The target is an HdeA/HdeB family protein from Alphaproteobacteria.

Target sequence: MKLVIAICCTTMLVTCQEAAAATPALSAVDFSTMSCEQFWQRTPASDRGPFLFWLSGYFGHKKSSPVLDPASFTEKTKALADYCAKQPGDNVLSAAEKAFSD

Starting nanobody, numbered sequentially along the chain: QVQLVESGGGLVQAGGSLRLSCAASGFISSLDVMAWFRRAPGKEREFVAAIDLDDGLTFYTDSVKGRFTISRDHAKNTVSLQMNSLRPEDTAVYYCAAAYFMGFPRYSDFYSYWGQGTRVTVSA

In silico complex, binder last:
Amino acid sequence: MKLVIAICCTTMLVTCQEAAAATPALSAVDFSTMSCEQFWQRTPASDRGPFLFWLSGYFGHKKSSPVLDPASFTEKTKALADYCAKQPGDNVLSAAEKAFSD
Amino acid sequence: QVQLVESGGGLVQAGGSLRLSCAASGFISSLDVMAWFRRAPGKEREFVAAIDLDDGLTFYTDSVKGRFTISRDHAKNTVSLQMNSLRPEDTAVYYCAAAYFMGFPRYSDFYSYWGQGTRVTVSA
Repeated sequence: MKLVIAICCTTMLVTCQEAAAATPALSAVDFSTMSCEQFWQRTPASDRGPFLFWLSGYFGHKKSSPVLDPASFTEKTKALADYCAKQPGDNVLSAAEKAFSD
Repeated sequence: QVQLVESGGGLVQAGGSLRLSCAASGFISSLDVMAWFRRAPGKEREFVAAIDLDDGLTFYTDSVKGRFTISRDHAKNTVSLQMNSLRPEDTAVYYCAAAYFMGFPRYSDFYSYWGQGTRVTVSA
């Protein structure tokens, strides 16, 4: 009786990680369907900055104001973060409208 | 809420080295950048260095390039400033700062949170 040991190859080196699985493409972002928690907890930090500037410009346009005031922007961003920490289930676009409306 | 606590300041002779640390605590998952600013006696606060907390990109004011190194320990949410070849003109109170976005790291008005500062004195 022959004992055959099949060494299952490590094909699951899976190409491990070949990793280099392609980076997912960024889908369109609709802030009207995004919660505070999704924005602050589930969005990469490097994306949140660009999103905050976008939202500031969006609400600045609604007020016909092309002004970027650094101190005001920073204060409003902090207000948005503080609000969202207390209300993680709220819609982030509504929260941002409140924060960036003066 | 975010709290920033600096440490590592002190007195050192010119040519010496110091390592500053800044620990962030509280609601830190939303931070994108941490930075060091300094204020010399009788001067306005000036930018020293910044680091992007996500990708590790660094920025320095010209007068400290090659002498100072900003680094992040992501496991501890701590940012350090290694200061080598110190000069008397580096004498200042050093402040840690943090913000929710990287956009304009050299401008103090874009930082939401500030530490109390740590004093660095460089003697001739």

Every structure and outcome here reflects a computer model's view of the interface, not a lab measurement.

## Positions 32 and 110

Is the D32→V/F110→T mutant a better binder than its parent, the starting nanobody? No, it is predicted to bind worse and is dropped.

In the parent, D32 in CDR1 rests on target A45, and F110 in CDR3 lies against target F53, P70 and F73. The mutant cannot be placed reliably on the target. Losing the ring from a hydrophobic patch is a plausible cause, but either mutation could be responsible.

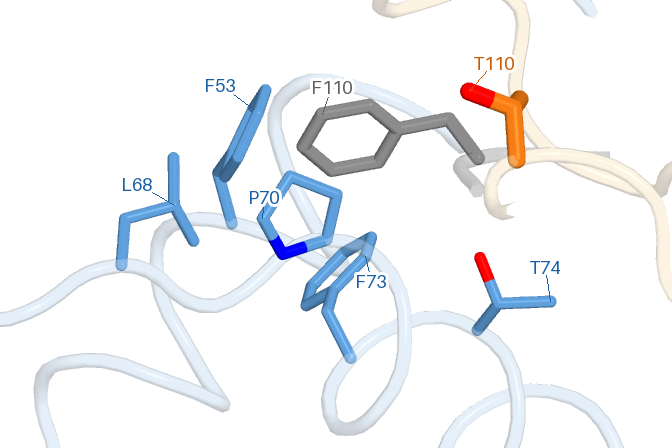
F110→T beside target F53, L68, P70, F73 and T74, with the old side chain gray, the new one orange and target residues blue. In every panel, a dashed line is a polar contact in that particular model; the description keeps to bonds found in a majority of the models.

## Positions 107 and 112

How does Y107→N/S112→A fare against the parent? It fares better in the prediction and becomes the new parent.

In CDR3, N107 grazes target P70, where tyrosine had no consistent contact, and A112 brushes target T74 and K78 much as serine did. Elsewhere, binder Q1 gains a backbone hydrogen bond to target D82, while binder D109 leaves target A71. The light contacts at the mutated sites do not explain the gain.

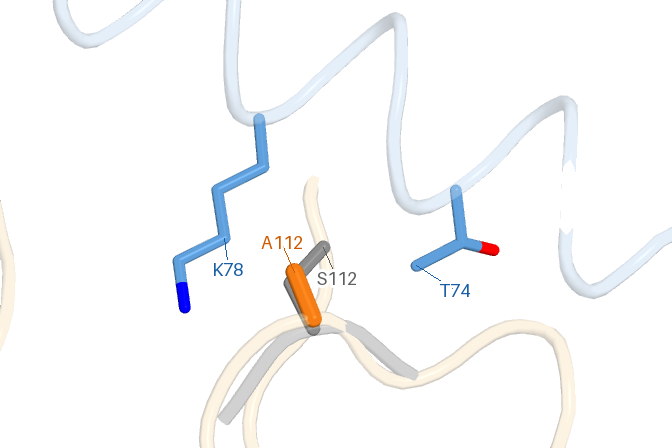
S112→A beside target T74 and K78.

## Positions 111 and 113

What does Y111→A/Y113→L do to binding? Predicted binding becomes much weaker, so the parent stays.

Of these CDR3 tyrosines, Y111 only skims target T74, while Y113 lies against target K78. With both replaced, no dependable pose emerges. The rings may matter for covering the lysine's hydrocarbon stem, for shaping the loop, or both.

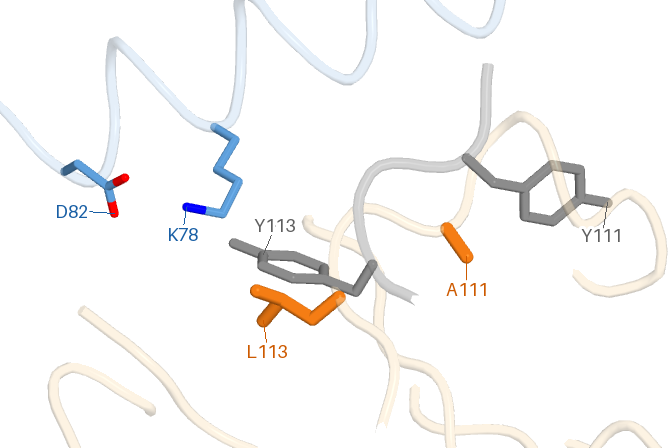
Y111→A/Y113→L with target K78 and D82.

## Positions 52 and 100

Does D52→R/Y100→L improve on the parent? Yes, it is predicted to bind better, and both mutations carry forward.

L100 in CDR3 keeps tyrosine's contacts with target W40, T77 and A81 and adds K78. Binder F101 gains target L52 and T77, and binder D109 regains target A71, though binder F110 loses target F53 and F73. Leucine may fit these helices more comfortably. Position 52 in CDR2 has no consistent target contact before or after, but could contribute indirectly.

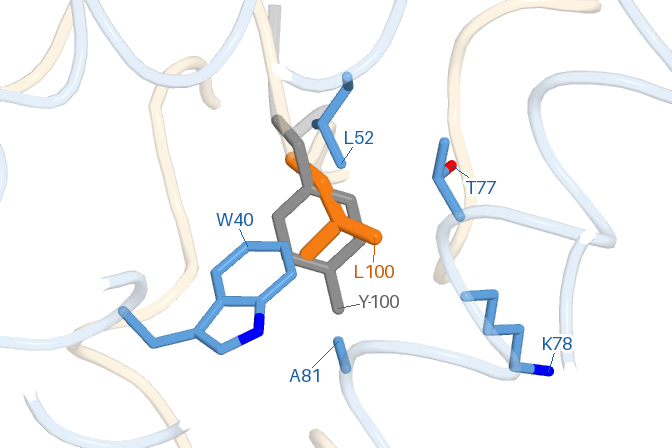
Y100→L among target W40, L52, T77, K78 and A81.

## Position 27

How does the F27→V mutant compare? It fares worse in the model, and phenylalanine stays.

F27 in CDR1 spans target W40, A81 and A85, whereas valine reaches only A85. Binder S29 also loses a backbone hydrogen bond to target R48, although binder F110 recovers target F53. Valine is hydrophobic too, so the ring's reach seems to be what counts.

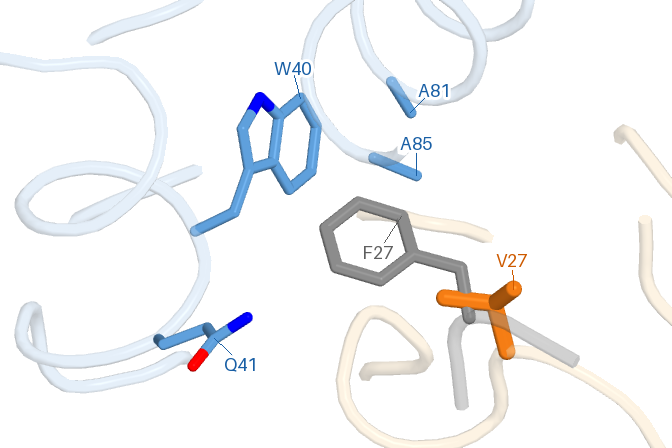
F27→V beside target W40, Q41, A81 and A85.

## Positions 30 and 54

What effect does S30→D/D54→I have? Binding is predicted to weaken sharply, and neither mutation is kept.

D30 in CDR1 stays against target W40 but trades serine's backbone hydrogen bond with target R48 for a hydrogen bond to Q41. I54 in CDR2 settles on target A45, which aspartate only grazed. Meanwhile, binder F27 loses target W40 and binder D32 loses target A45, suggesting that the new contacts unseat CDR1.

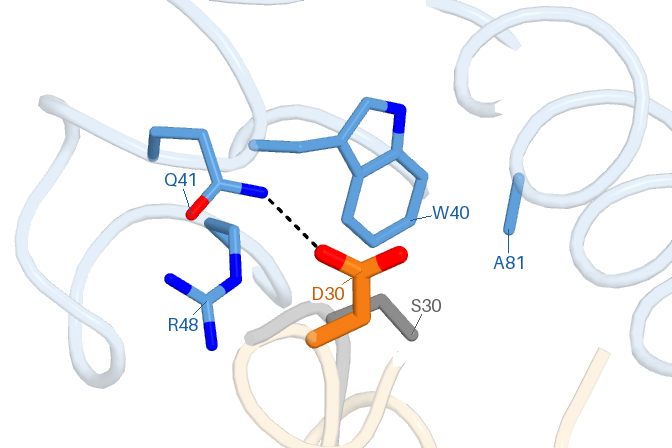
S30→D with target W40, Q41, R48 and A81.

## Position 32

Does D32→A make a better binder? Yes, modelled binding improves, and this mutant becomes the parent.

Aspartate sat against target A45, while alanine only brushes A45 and R48. Binder M102 now rests on target A45 and S46, and binder L100 gains a backbone hydrogen bond to target R48. Some contacts go, including binder S29's bond to that arginine. A small, neutral side chain here may give CDR3 room to settle.

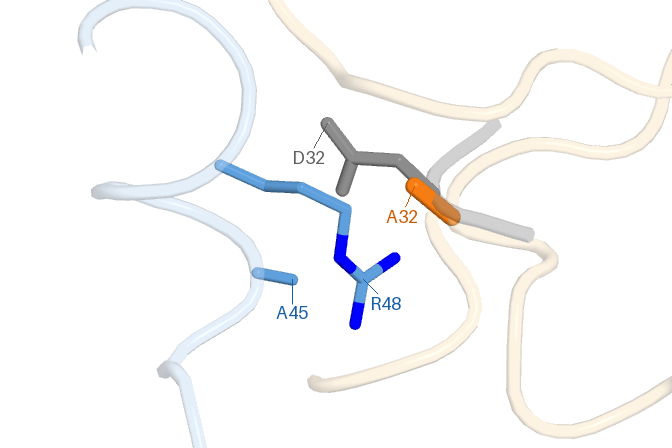
D32→A beside target A45 and R48.

## Positions 32 and 112

How does A32→F/A112→Q measure up? It fares far worse in the prediction, so both alanines remain.

F32 presses on target A45 and S46. Q112 keeps alanine's contact with target K78, adds T74 and hydrogen-bonds to T77. Yet backbone hydrogen bonds vanish from binder Q1 to target D82, and from binder S30 and L100 to target R48. Extra bulk at one or both sites may push the backbone out of position.

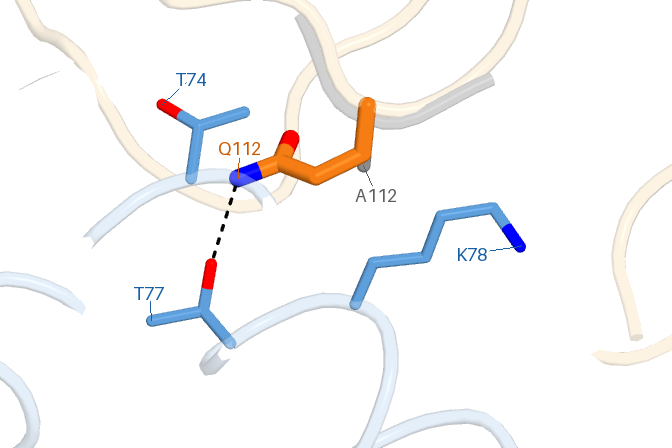
A112→Q beside target T74, T77 and K78.

## Positions 27 and 101

Is F27→V/F101→Y an improvement? No, it is expected to bind worse and is set aside.

V27 again gives up target W40 and A81. Y101 in CDR3 meets the same target residues as phenylalanine: G49, L52, F53 and F73. Since F27→V alone lowers predicted binding in an earlier parent, it could account for this result, leaving the effect of the added hydroxyl unclear.

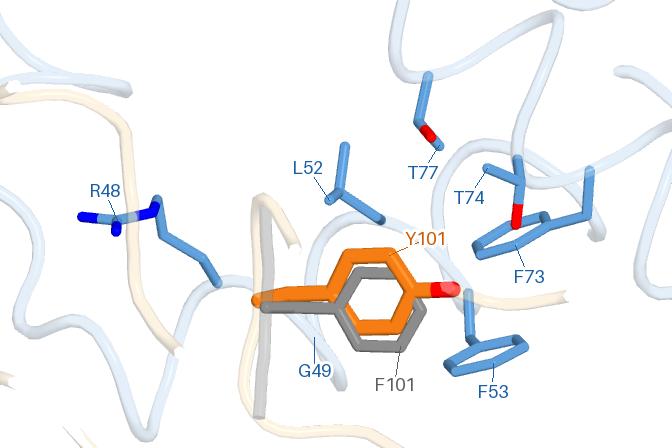
F101→Y among target R48, G49, L52, F53, F73, T74 and T77.

## Positions 110 and 113

What happens to binding with F110→V/Y113→E? It is predicted to weaken, and the parent stands.

F110 lies on target P70 and F73, but valine merely skims P70 and T74. Y113 rests on target K78 and hydrogen-bonds to D82. Glutamate forms a salt bridge with that lysine but brings negative charge close to the aspartate. Repulsion, lost packing or both may outweigh the bridge.

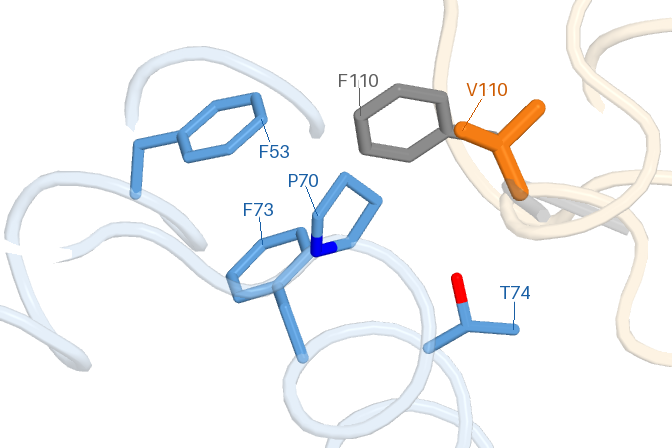
F110→V beside target F53, P70, F73 and T74.

## Positions 29 and 101

How does S29→G/F101→I fare? Its computed binding is better than the parent's, and both mutations are kept.

S29 in CDR1 only brushed target W40, Q41 and R48, whereas glycine makes a backbone hydrogen bond to R48, as binder L100 loses its own. I101 holds target G49, F53 and F73 while giving up L52. Glycine's flexibility may help the loop approach the arginine, and position 101 evidently can do without a ring. Neither mutation can claim sole credit.

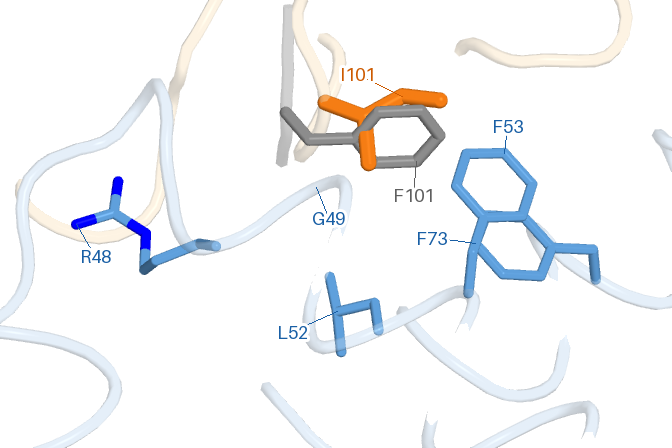
F101→I among target R48, G49, L52, F53 and F73.

## Positions 30 and 102

Does S30→Y/M102→L beat the parent? No, predicted binding is about equal, and the parent stays.

Serine touches target W40 and bonds through the backbone to R48, while tyrosine spreads across target W40, Q41, A81, C84 and A85. L102 matches methionine's contacts with target A45 and S46. The added surface may be offset by losses: binder Q1, G29 and position 30 give up backbone hydrogen bonds, and binder F27 leaves target W40.

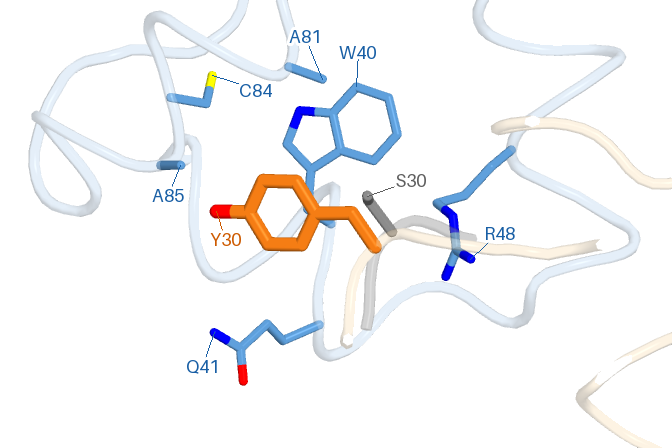
S30→Y with target W40, Q41, R48, A81, C84 and A85.

## Positions 100 and 113

What does L100→M/Y113→K do to binding? It becomes much weaker in the model, and the mutant is dropped.

Methionine retains leucine's contacts with target W40, T77 and A81 and adds K78. K113 still touches target K78, now pairing two positive charges, and lacks tyrosine's hydrogen bond to target D82. Binder Q1 loses its bond there too. Repulsion is a likely contributor, though methionine is not tested alone.

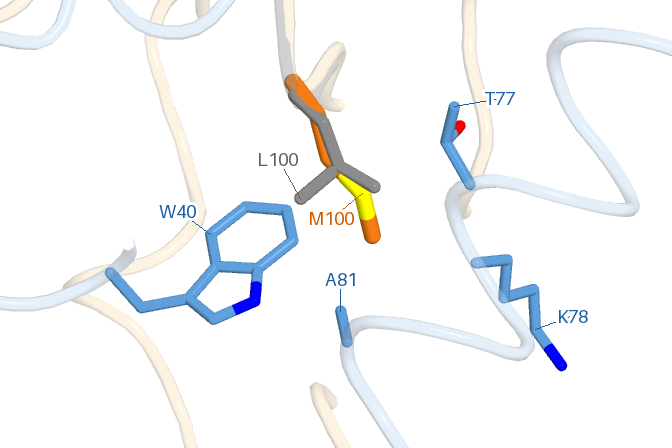
L100→M beside target W40, T77, K78 and A81.

## Positions 100 and 113 again

How does L100→N/Y113→W compare with the parent? It is predicted to fare far worse and is not kept.

N100 keeps target W40 and hydrogen-bonds to T77, but loses A81. W113 covers target K78 and A81, while target D82 loses its bonds to binder position 113 and Q1. A polar group in a largely nonpolar site may be costly, as may the missing bonds.

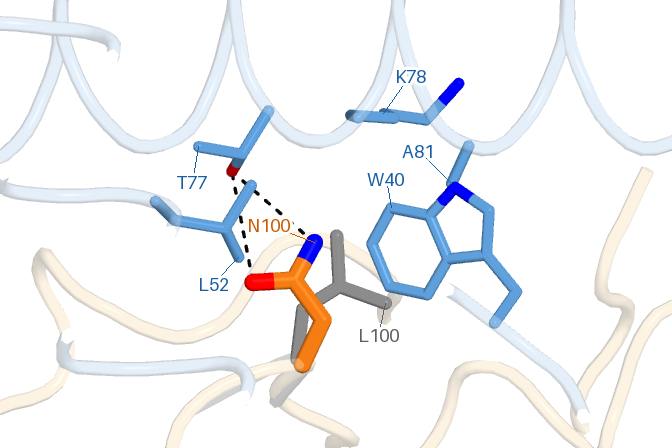
L100→N among target W40, L52, T77, K78 and A81.

## Positions 30 and 100

Is S30→Y/L100→K a better binder? No, its predicted binding is far worse, so the parent remains.

The model finds no reliable arrangement, so there are no new contacts to inspect. Tyrosine at 30 is tolerated alongside M102→L, which points suspicion at the lysine. It would put a charge where leucine nestles against target W40, T77 and A81.

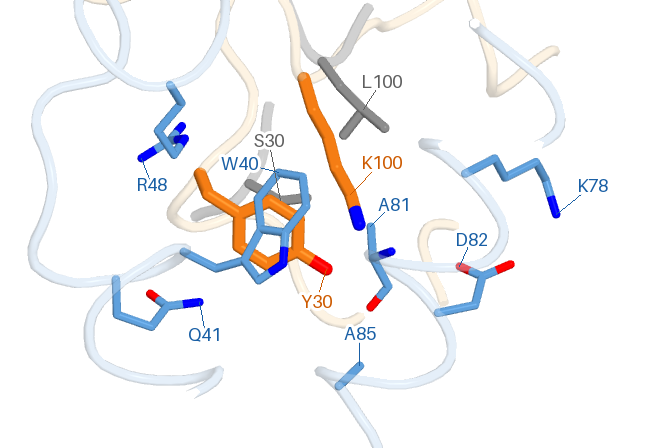
S30→Y/L100→K laid onto the parent's pose, with target W40, Q41, R48, K78, A81, D82 and A85.

## Position 29

What difference does G29→H make? Predicted binding is essentially unchanged, and glycine stays.

Histidine preserves the backbone hydrogen bond to target R48 and adds contact with target Q41, to no clear benefit. The backbone interaction may matter more here than the side chain, and it does not require glycine.

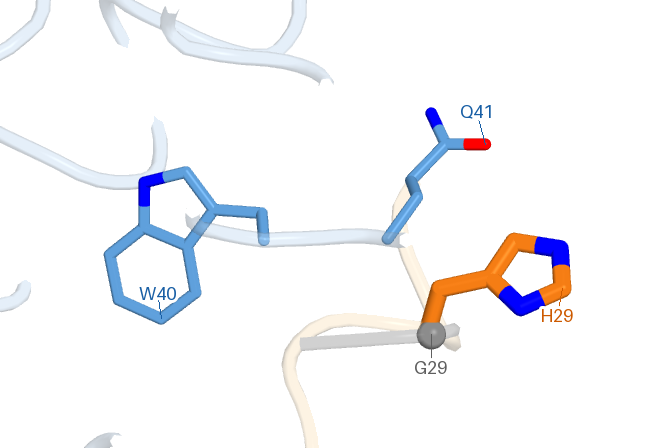
G29→H beside target W40 and Q41.

## Positions 101 and 102

How does I101→G/M102→K fare? It does far worse in the prediction and is discarded.

In the parent, I101 covers target G49, F53 and F73, and M102 rests on target A45 and S46. The mutant has no trustworthy pose. Glycine removes a hydrophobic side chain and lysine replaces another with a charged one, so either could undermine this stretch of CDR3.

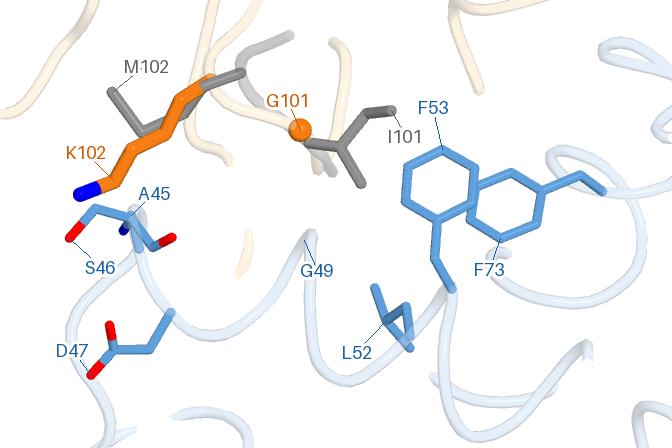
I101→G/M102→K laid onto the parent's pose, with target A45, S46, D47, G49, L52, F53 and F73.

## Positions 101 and 112

Does I101→W/A112→Q improve on the parent? No, it is predicted to bind far worse, and the parent stays.

Tryptophan meets target G49, F53 and F73, just as isoleucine does. Q112 again adds contact with target T74 and a hydrogen bond to T77. However, binder Q1 and G29 lose their backbone hydrogen bonds, and binder F104 leaves target F53. Crowding is plausible. Both Q112 mutants fare badly, but each also carries a new bulky aromatic.

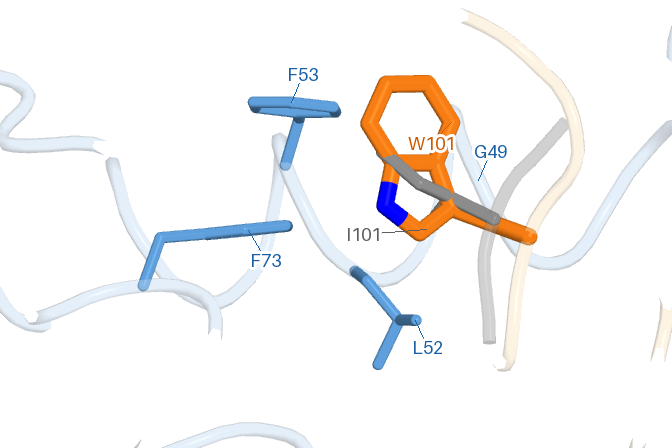
I101→W among target G49, L52, F53 and F73.

## What the predictions favor

The best design overall carries S29→G/D32→A/D52→R/Y100→L/F101→I/Y107→N/S112→A. It is predicted to bind far better than the starting nanobody, with a confidently modelled interface.

Final sequence: QVQLVESGGGLVQAGGSLRLSCAASGFIGSLAVMAWFRRAPGKEREFVAAIRLDDGLTFYTDSVKGRFTISRDHAKNTVSLQMNSLRPEDTAVYYCAAALIMGFPRNSDFYAYWGQGTRVTVSA

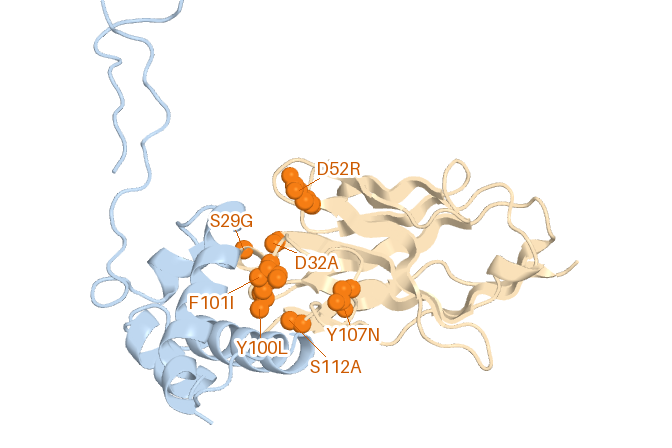
The final complex, with the target pale blue, the binder pale orange and side chains that differ from the start as orange spheres.

The predictions favor a hydrophobic CDR3 laid against the target's helices. Medium-sized aliphatic side chains suit its center, with binder L100 on target W40, T77 and A81, binder I101 on target G49, F53 and F73, and binder M102 on target A45 and S46. Aromatic rings extend the surface: binder F104 and F110 share target F53, and in CDR1, F27 spans target W40, A81 and A85.

The favored polar contacts are backbone hydrogen bonds, from binder positions 29 and 30 to target R48, from binder Q1 to target D82 and from binder D109 to target T74. Tyrosine suits binder position 113, where it can both lie on target K78 and bond to D82. Small alanines are preferred at binder positions 32 and 112, with the cleanest evidence at 32.

The predictions argue against shrinking binder F27 and, less certainly because the mutations come in pairs, against shrinking F110, placing charged or polar side chains at 100, putting either charge at 113, using glycine or tryptophan at 101, or adding bulk at 32 and 112. Larger side chains tend to bring no predicted benefit when their new contacts come at the cost of existing backbone hydrogen bonds.